Client: The site I'm looking at has an arginine at the end of a helix, long and positively charged beside small alanine and glycine residues. The target is a DUF4440 domain-containing protein from Alphaproteobacteria, and the binder is a nanobody.

Target sequence: MTQSSHLATLSDLNHNYVRSVDQADVKWFDQHLAQDFMNINPDGSRLDRAGFLAQIGRGSVVKEIREHDVKIRLLGDYAVIHARTSYQKPDGTEGAGWYTDDWQLRPEGWRCVSAHVSRS

Starting nanobody: QVQLQESGGGLVQAGGSLRLSCAGSGRSVSFNFMAWFRQAPGKEREFVSSILMDDGSAVYRDSVKGRFTIARDNAANAVYLQMNSLKPEDTAVYYCAALVPEDWKTYWGQGTQVTVSS

The two are predicted to dock like this:
Amino acid sequence: MTQSSHLATLSDLNHNYVRSVDQADVKWFDQHLAQDFMNINPDGSRLDRAGFLAQIGRGSVVKEIREHDVKIRLLGDYAVIHARTSYQKPDGTEGAGWYTDDWQLRPEGWRCVSAHVSRS
Amino acid sequence: QVQLQESGGGLVQAGGSLRLSCAGSGRSVSFNFMAWFRQAPGKEREFVSSILMDDGSAVYRDSVKGRFTIARDNAANAVYLQMNSLKPEDTAVYYCAALVPEDWKTYWGQGTQVTVSS
């Protein structure tokens, strides 16, 4: 697979990650999170894969989450994705956040190994 | 230290029911979530259902919605999974998990086998 093909795949995975948070798509995460996945939530809580899956099914407290200014750094079989988010808060006002996600190419395909999310 | 013990697994024919139980011991500190996961042979462990221990709100994977019900008993530090309308594809080892949002840690039970025959 060429570098361009990996970047296209990671771009699609990044978009589906944001969609799946927004839509509480637990199945997508079951299929794309590494078994050793680690997450840091905006409030500083730290969840492994099982904890993240249990949380994501509850749905997001923010709505209409969109990613912007996506930067994908492809480092061989490893990739780091940085992006800004926009979303609607429960009070109807707009919010912003940022994330850094780490991906690794494994035999079964690209898997997310780490996520760190902040919100302002 | 948290220790979890599952029970209630067994062999049941398709369409039947089972109720799984999981009891925690070792600490009195409340968990944020308790959950059920399952693992079929040759497959990765997958999420089934979780319940927030504070308010009892529950979530389910789509394939078990309407058939499975998770419930809690905070006094017993326990969680239950009522499984109705069982299908052969529900065959797996079912694991209880207790989740606190620190140090990327999940406490796991040893698992209980559920086998659904056609």

How do they meet?

Consultant: Every structure and binding effect here is inferred by computation, not observed in an experiment. Numbering runs sequentially along each chain, with no antibody scheme.

That arginine is the target's Arg58, and the binder's CDR1 and CDR2 loops lie against it. CDR3 follows a target strand from Arg46 to Asp48 and reaches the helix at Ala50 and Gly51. The framework joins in too: binder Phe47 rests on target Val26, Leu53 and Ala54, and binder Arg61 forms a salt bridge with target Asp30.

Client: What happens in a mutant with F33D in CDR1 plus E102D and D103E in CDR3?

Consultant: Predicted affinity increases, making this the current lead. Binder Phe33 lies against target Arg58, whereas Asp33 forms a salt bridge with it, though binder Ser57 loses its hydrogen bond to that arginine. Position 102 keeps a backbone hydrogen bond to target Arg46, and 103 still only grazes it. Binder Phe47 gains a backbone hydrogen bond to target Asp30. The charge pair is a plausible cause, but the three replacements share the credit.

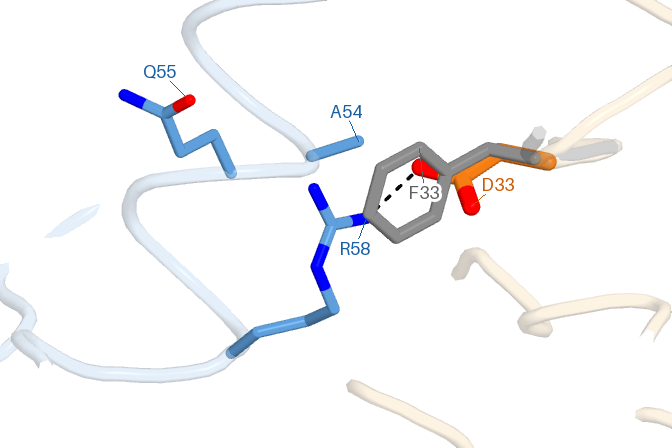
F33D beside target Ala54, Gln55 and Arg58, with the old side chain gray, the new one orange and target residues blue. Each close-up shows one of several predicted models, with close polar atoms joined by dashes; some don't hold up in repeat predictions, and the text doesn't count them.

Client: Suppose I put D33F and W104F into that lead.

Consultant: Computed binding goes down sharply, and no reliable pose emerges. The Arg58 salt bridge is given up. In CDR3, Trp104 lies across target Met38, Ile40, Arg46, Leu47 and Asp48 and hydrogen-bonds to the backbone of Asn39. Phenylalanine is smaller and has no ring NH to donate. Either loss could contribute.

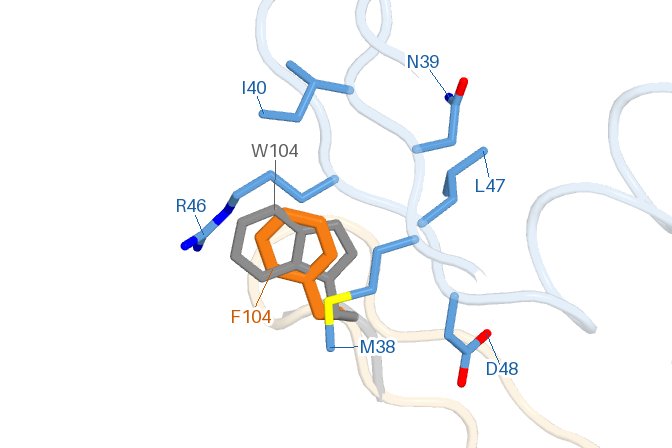
W104F with target Met38, Asn39, Ile40 and Arg46 to Asp48.

Client: And S50N in CDR2, with D102S and W104Y?

Consultant: That mutant is strongly disfavored by the calculation and cannot be placed with confidence. In the lead, binder Ser50 just brushes target Ala54, and Asp102 bonds to target Arg46 through its backbone. Tyrosine can donate a hydrogen bond, but probably cannot match tryptophan's shape. With three replacements, that remains a guess.

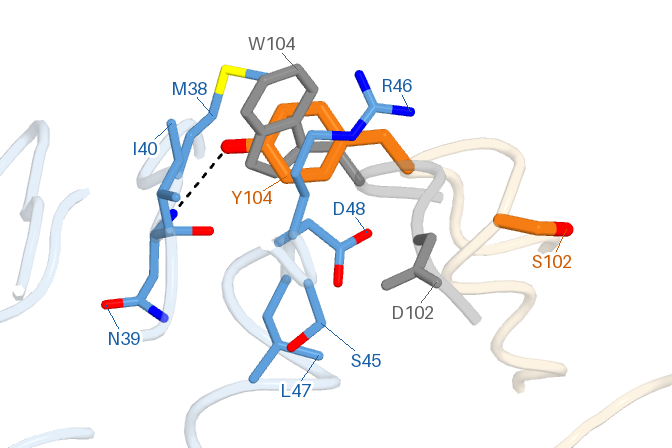
W104Y and D102S near target Met38 to Ile40 and Ser45 to Asp48.

Client: What about S50G alone?

Consultant: It is predicted to be very harmful. Serine's slight touch on target Ala54 disappears, and glycine makes no lasting contact. So small a loss doesn't explain the result. Serine may help hold the nanobody's own binding face in shape.

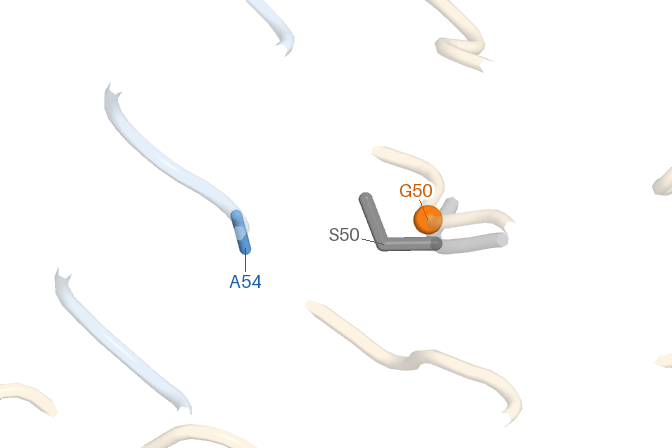
S50G next to target Ala54.

Client: How do L99N, D102S and T106Y fare, all in CDR3?

Consultant: They underperform badly in silico, with no dependable pose. Binder Leu99 covers target Ala50 and Gly51, while Thr106 hydrogen-bonds to target Asp48 and also touches Ala50. Asparagine would bring a polar group onto a nonpolar patch, and tyrosine may be too large for threonine's place. The share due to D102S is unknown.

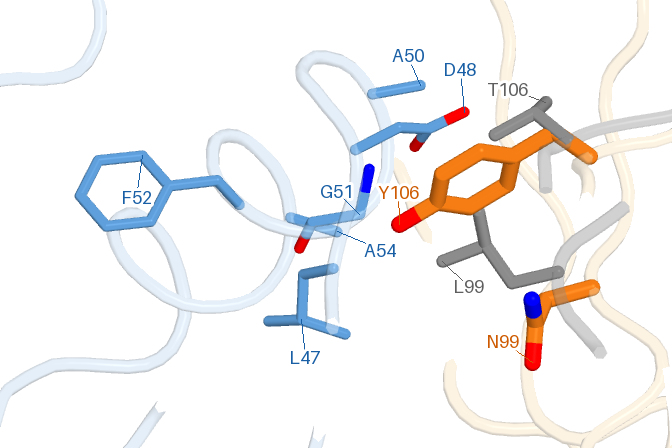
T106Y and L99N laid onto the earlier design's pose, near target Leu47, Asp48, Ala50 to Phe52 and Ala54.

Client: What does D33G do?

Consultant: Computed binding goes down. Aspartate pairs with target Arg58, and glycine has no steady contact with the target. As a single replacement, this supports the value of the salt bridge, although glycine could also loosen CDR1.

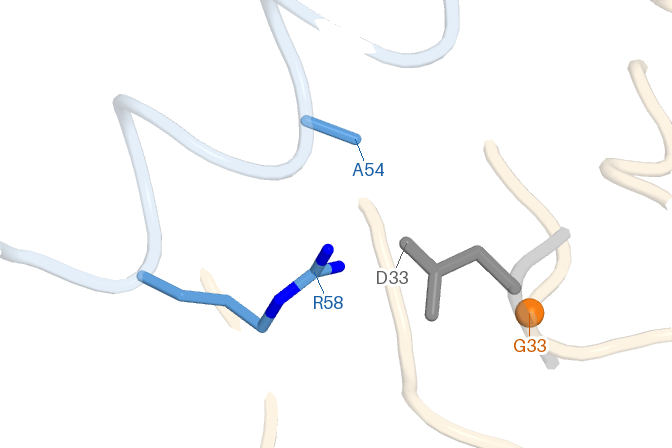
D33G near target Ala54 and Arg58.

Client: And D33N together with D102P?

Consultant: Predicted affinity decreases steeply, and the pose becomes uncertain. Asparagine has about aspartate's size but no charge to offer target Arg58. Proline at binder 102 removes the backbone NH and restricts the loop where it bonds to target Arg46. The two effects can't be separated.

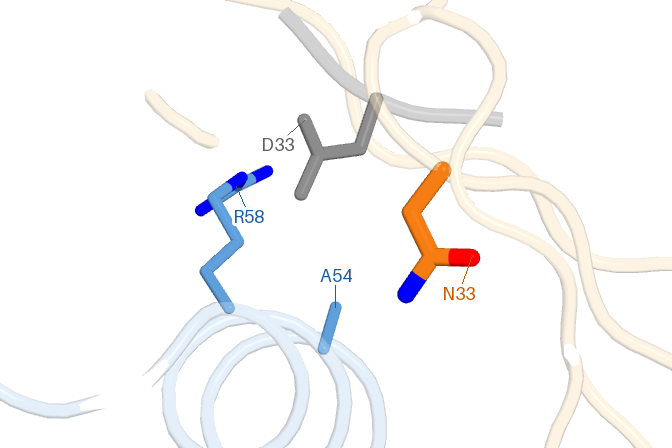
D33N near target Ala54 and Arg58.

Client: How about D33M with L99E?

Consultant: The calculation disfavors the pair heavily and finds no convincing pose. Methionine cannot keep the salt bridge to target Arg58. Glutamate would put a negative charge where leucine covers target Ala50 and Gly51, close to the acidic Asp48, which could be costly too.

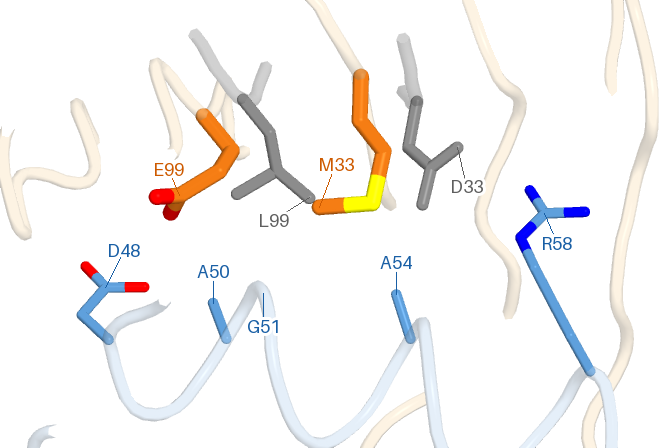
L99E and D33M with target Asp48, Ala50, Gly51, Ala54 and Arg58.

Client: What of D54S in CDR2 and P101K in CDR3?

Consultant: This mutant outperforms the lead in silico and takes its place. Neither binder position has a steady target contact before or after. Binder Phe47 even loses its contact with target Ala54, and Trp104 its backbone pairing with target Arg46. The contacts don't account for the gain. Altered loop shape or a more positive overall charge might.

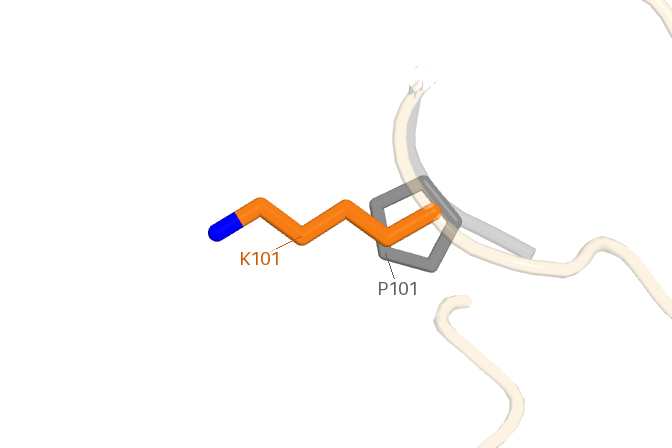
P101K, with no target residue close enough to be drawn.

Client: From this new lead, what does V59D give?

Consultant: A large decrease in predicted affinity, with no trustworthy pose. Valine, in CDR2, sits against target Gly57 and Arg58. An acid near an arginine sounds attractive, but this position seems to need nonpolar contact, and burying a carboxylate against the helix would be expensive.

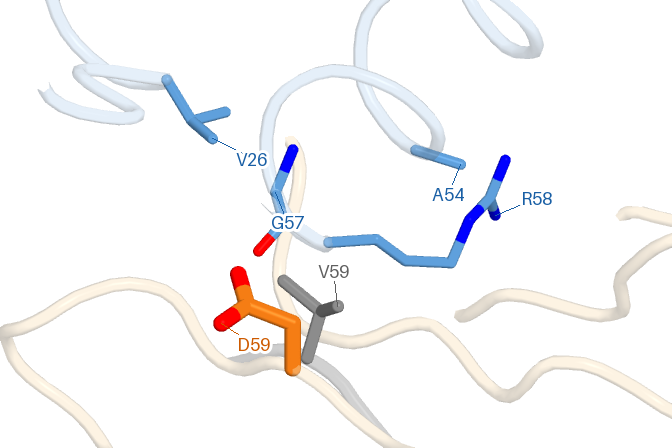
V59D among target Val26, Ala54, Gly57 and Arg58.

Client: And L99S with D102E?

Consultant: Computed binding drops a long way, and the binder has no clear placement. In the current lead, Leu99 touches target Gly51, and Asp102 rests on target Ser45 while bonding to Arg46. Serine offers less nonpolar surface. Glutamate keeps the charge but is longer, and may fit less well along the strand.

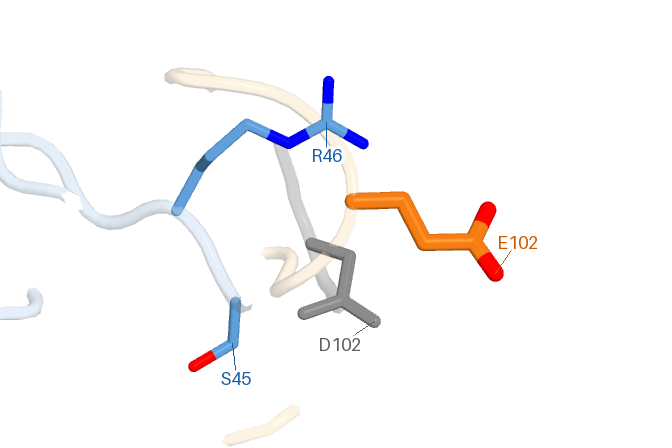
D102E beside target Ser45 and Arg46.

Client: What if CDR2 takes S50L and L52A?

Consultant: Together they are predicted to be highly harmful, leaving the pose unresolved. Leucine adds bulk where binder Ser50 skims target Ala54, and alanine removes most of the side chain that binder Leu52 lays against target Arg58. Crowding, lost contact or both could be responsible.

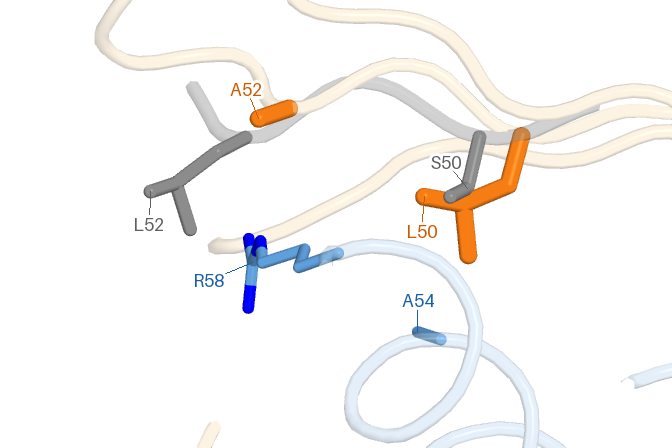
S50L and L52A with target Ala54 and Arg58.

Client: Does the charge reversal E103R matter?

Consultant: It is predicted to be harmless but no real help, so the lead stays. Glutamate only grazes target Arg46, Leu47 and Asp48, and arginine grazes just Arg46. Binder Lys101 picks up a contact with target Ser45. Position 103 seems too peripheral for its charge to count.

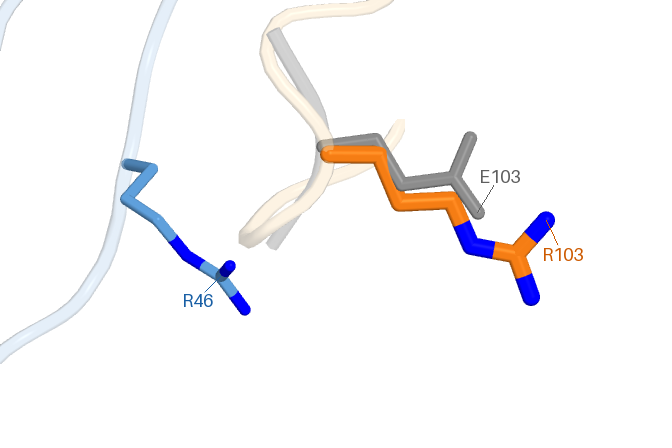
E103R near target Arg46.

Client: What about L99I?

Consultant: Computed binding goes up, and this mutant becomes the current lead. Leucine touches target Gly51, while isoleucine covers both Ala50 and Gly51. Those small residues leave a flat, exposed stretch of helix, and isoleucine, branching closer to its backbone, probably fits it more snugly.

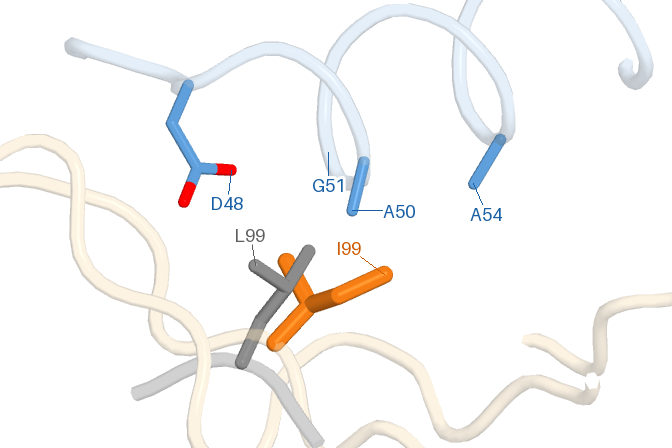
L99I with target Asp48, Ala50, Gly51 and Ala54.

Client: And I99H at the same position?

Consultant: Histidine is strongly disfavored by the calculation, which settles on no reliable pose. It replaces the aliphatic cover over target Ala50 and Gly51 with a rigid, polar ring, which likely suits neither the shape nor the chemistry of that patch.

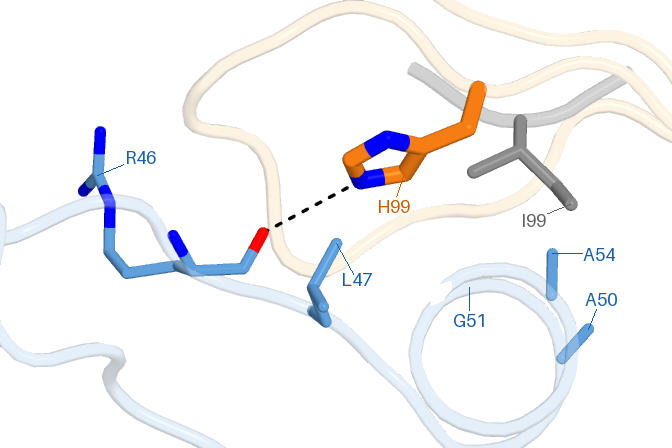
I99H near target Arg46, Leu47, Ala50, Gly51 and Ala54.

Client: How does a mutant with L52P, V59T and T106P do?

Consultant: It underperforms by a wide margin in silico, and its pose is doubtful. Binder Leu52 and Val59 both lie against target Arg58. Proline could distort CDR2, and threonine adds a hydroxyl to a nonpolar contact. Proline at 106 also removes the groups that can donate hydrogen bonds to target Asp48. No single replacement can be blamed.

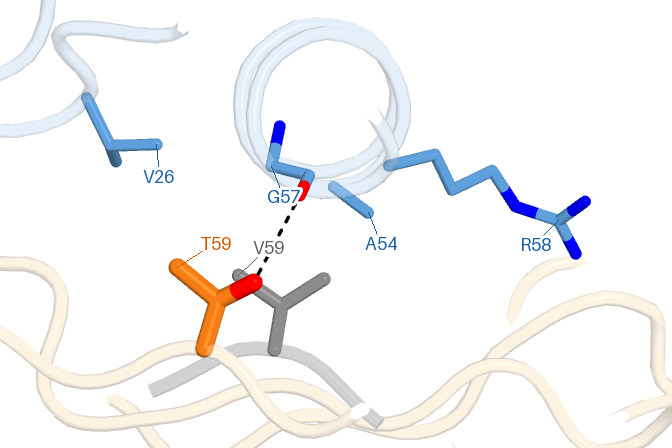
V59T among target Val26, Ala54, Gly57 and Arg58.

Client: What does I99S do by itself?

Consultant: Predicted affinity decreases. Where isoleucine covers target Ala50 and Gly51, serine only brushes them and Asp48. Binder Trp108 also loses its contact with Ala50, and a new hydrogen bond from Trp104 to the backbone of target Leu47 doesn't compensate. Serine seems too small and polar for this patch.

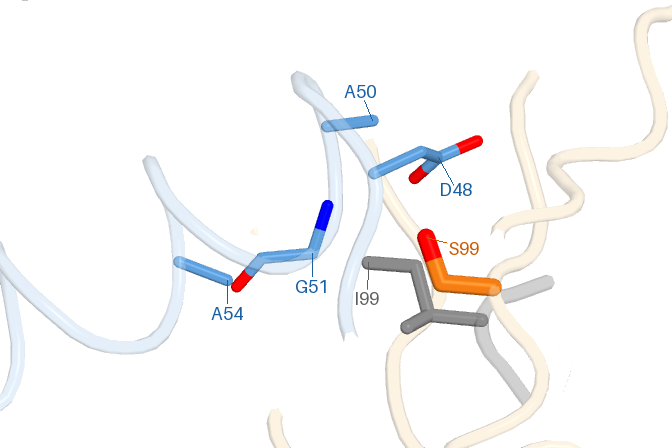
I99S with target Asp48, Ala50, Gly51 and Ala54.

Client: And S50Y?

Consultant: Computed binding goes down a great deal. Tyrosine actually touches more than serine does, lying against target Ala54 and Arg58 and hydrogen-bonding to the arginine. However, binder Phe47 loses its contact with target Leu53. The ring may wedge the surfaces apart, so extra contacts need not mean a better fit.

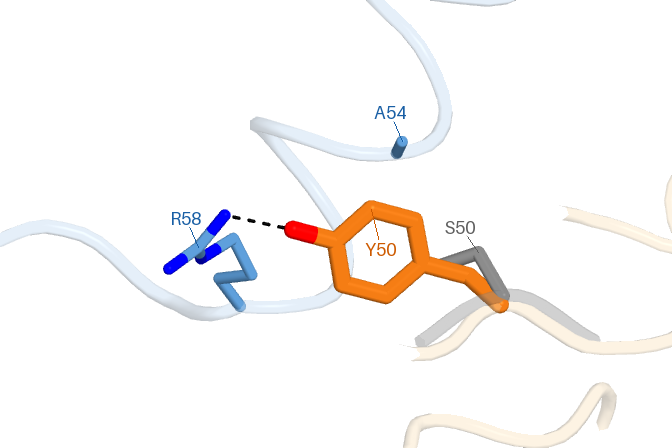
S50Y beside target Ala54 and Arg58.

Client: What about L52I with K101H?

Consultant: The pair is predicted to be harmful. Isoleucine lies against target Arg58 much as leucine does. At binder 101, lysine's contact with target Ser45 gives way to histidine's with Leu47, and binder Phe47 regains target Ala54. These shifts offer no clear explanation, and either replacement could be at fault.

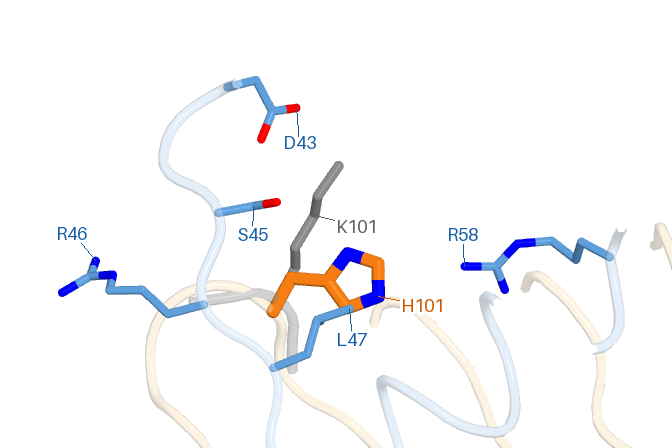
K101H near target Asp43, Ser45, Arg46, Leu47 and Arg58.

Client: Which design comes out best overall?

Consultant: The one carrying F33D, D54S, L99I, P101K, E102D and D103E. It far outperforms the starting nanobody in silico, and its interface is predicted with confidence.

Its sequence: QVQLQESGGGLVQAGGSLRLSCAGSGRSVSFNDMAWFRQAPGKEREFVSSILMSDGSAVYRDSVKGRFTIARDNAANAVYLQMNSLKPEDTAVYYCAAIVKDEWKTYWGQGTQVTVSS

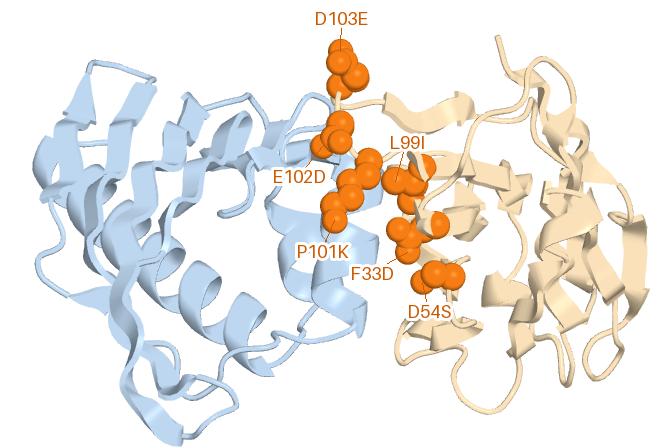
The whole final complex, with the target pale blue, the binder pale orange and side chains that differ from the start as orange spheres.

Client: So what does this target want from a binder?

Consultant: Around target Arg58, the predictions favor an aspartate at binder 33 for the salt bridge, with nonpolar Leu52 and Val59 alongside. Over target Ala50 and Gly51 they favor an aliphatic side chain at 99, isoleucine ahead of leucine.

Along the target strand, the best design has Asp102 pairing with the backbone of Arg46, Trp104 spread over Met38, Ile40 and their neighbors, and Thr106 bonding to Asp48. Those positions change only in combinations, so their individual worth is less certain. The framework contacts go unchallenged: binder Phe37, Phe47 and Trp108 on the helical surface, Arg61 with target Asp30, and Glu44 with target Gln35.

Binder 103 appears to accept either charge. The predictions argue against an acid at 59, polar residues at 99, removing the charge at 33, and trading the small serine at 50 for either glycine or a bulky ring.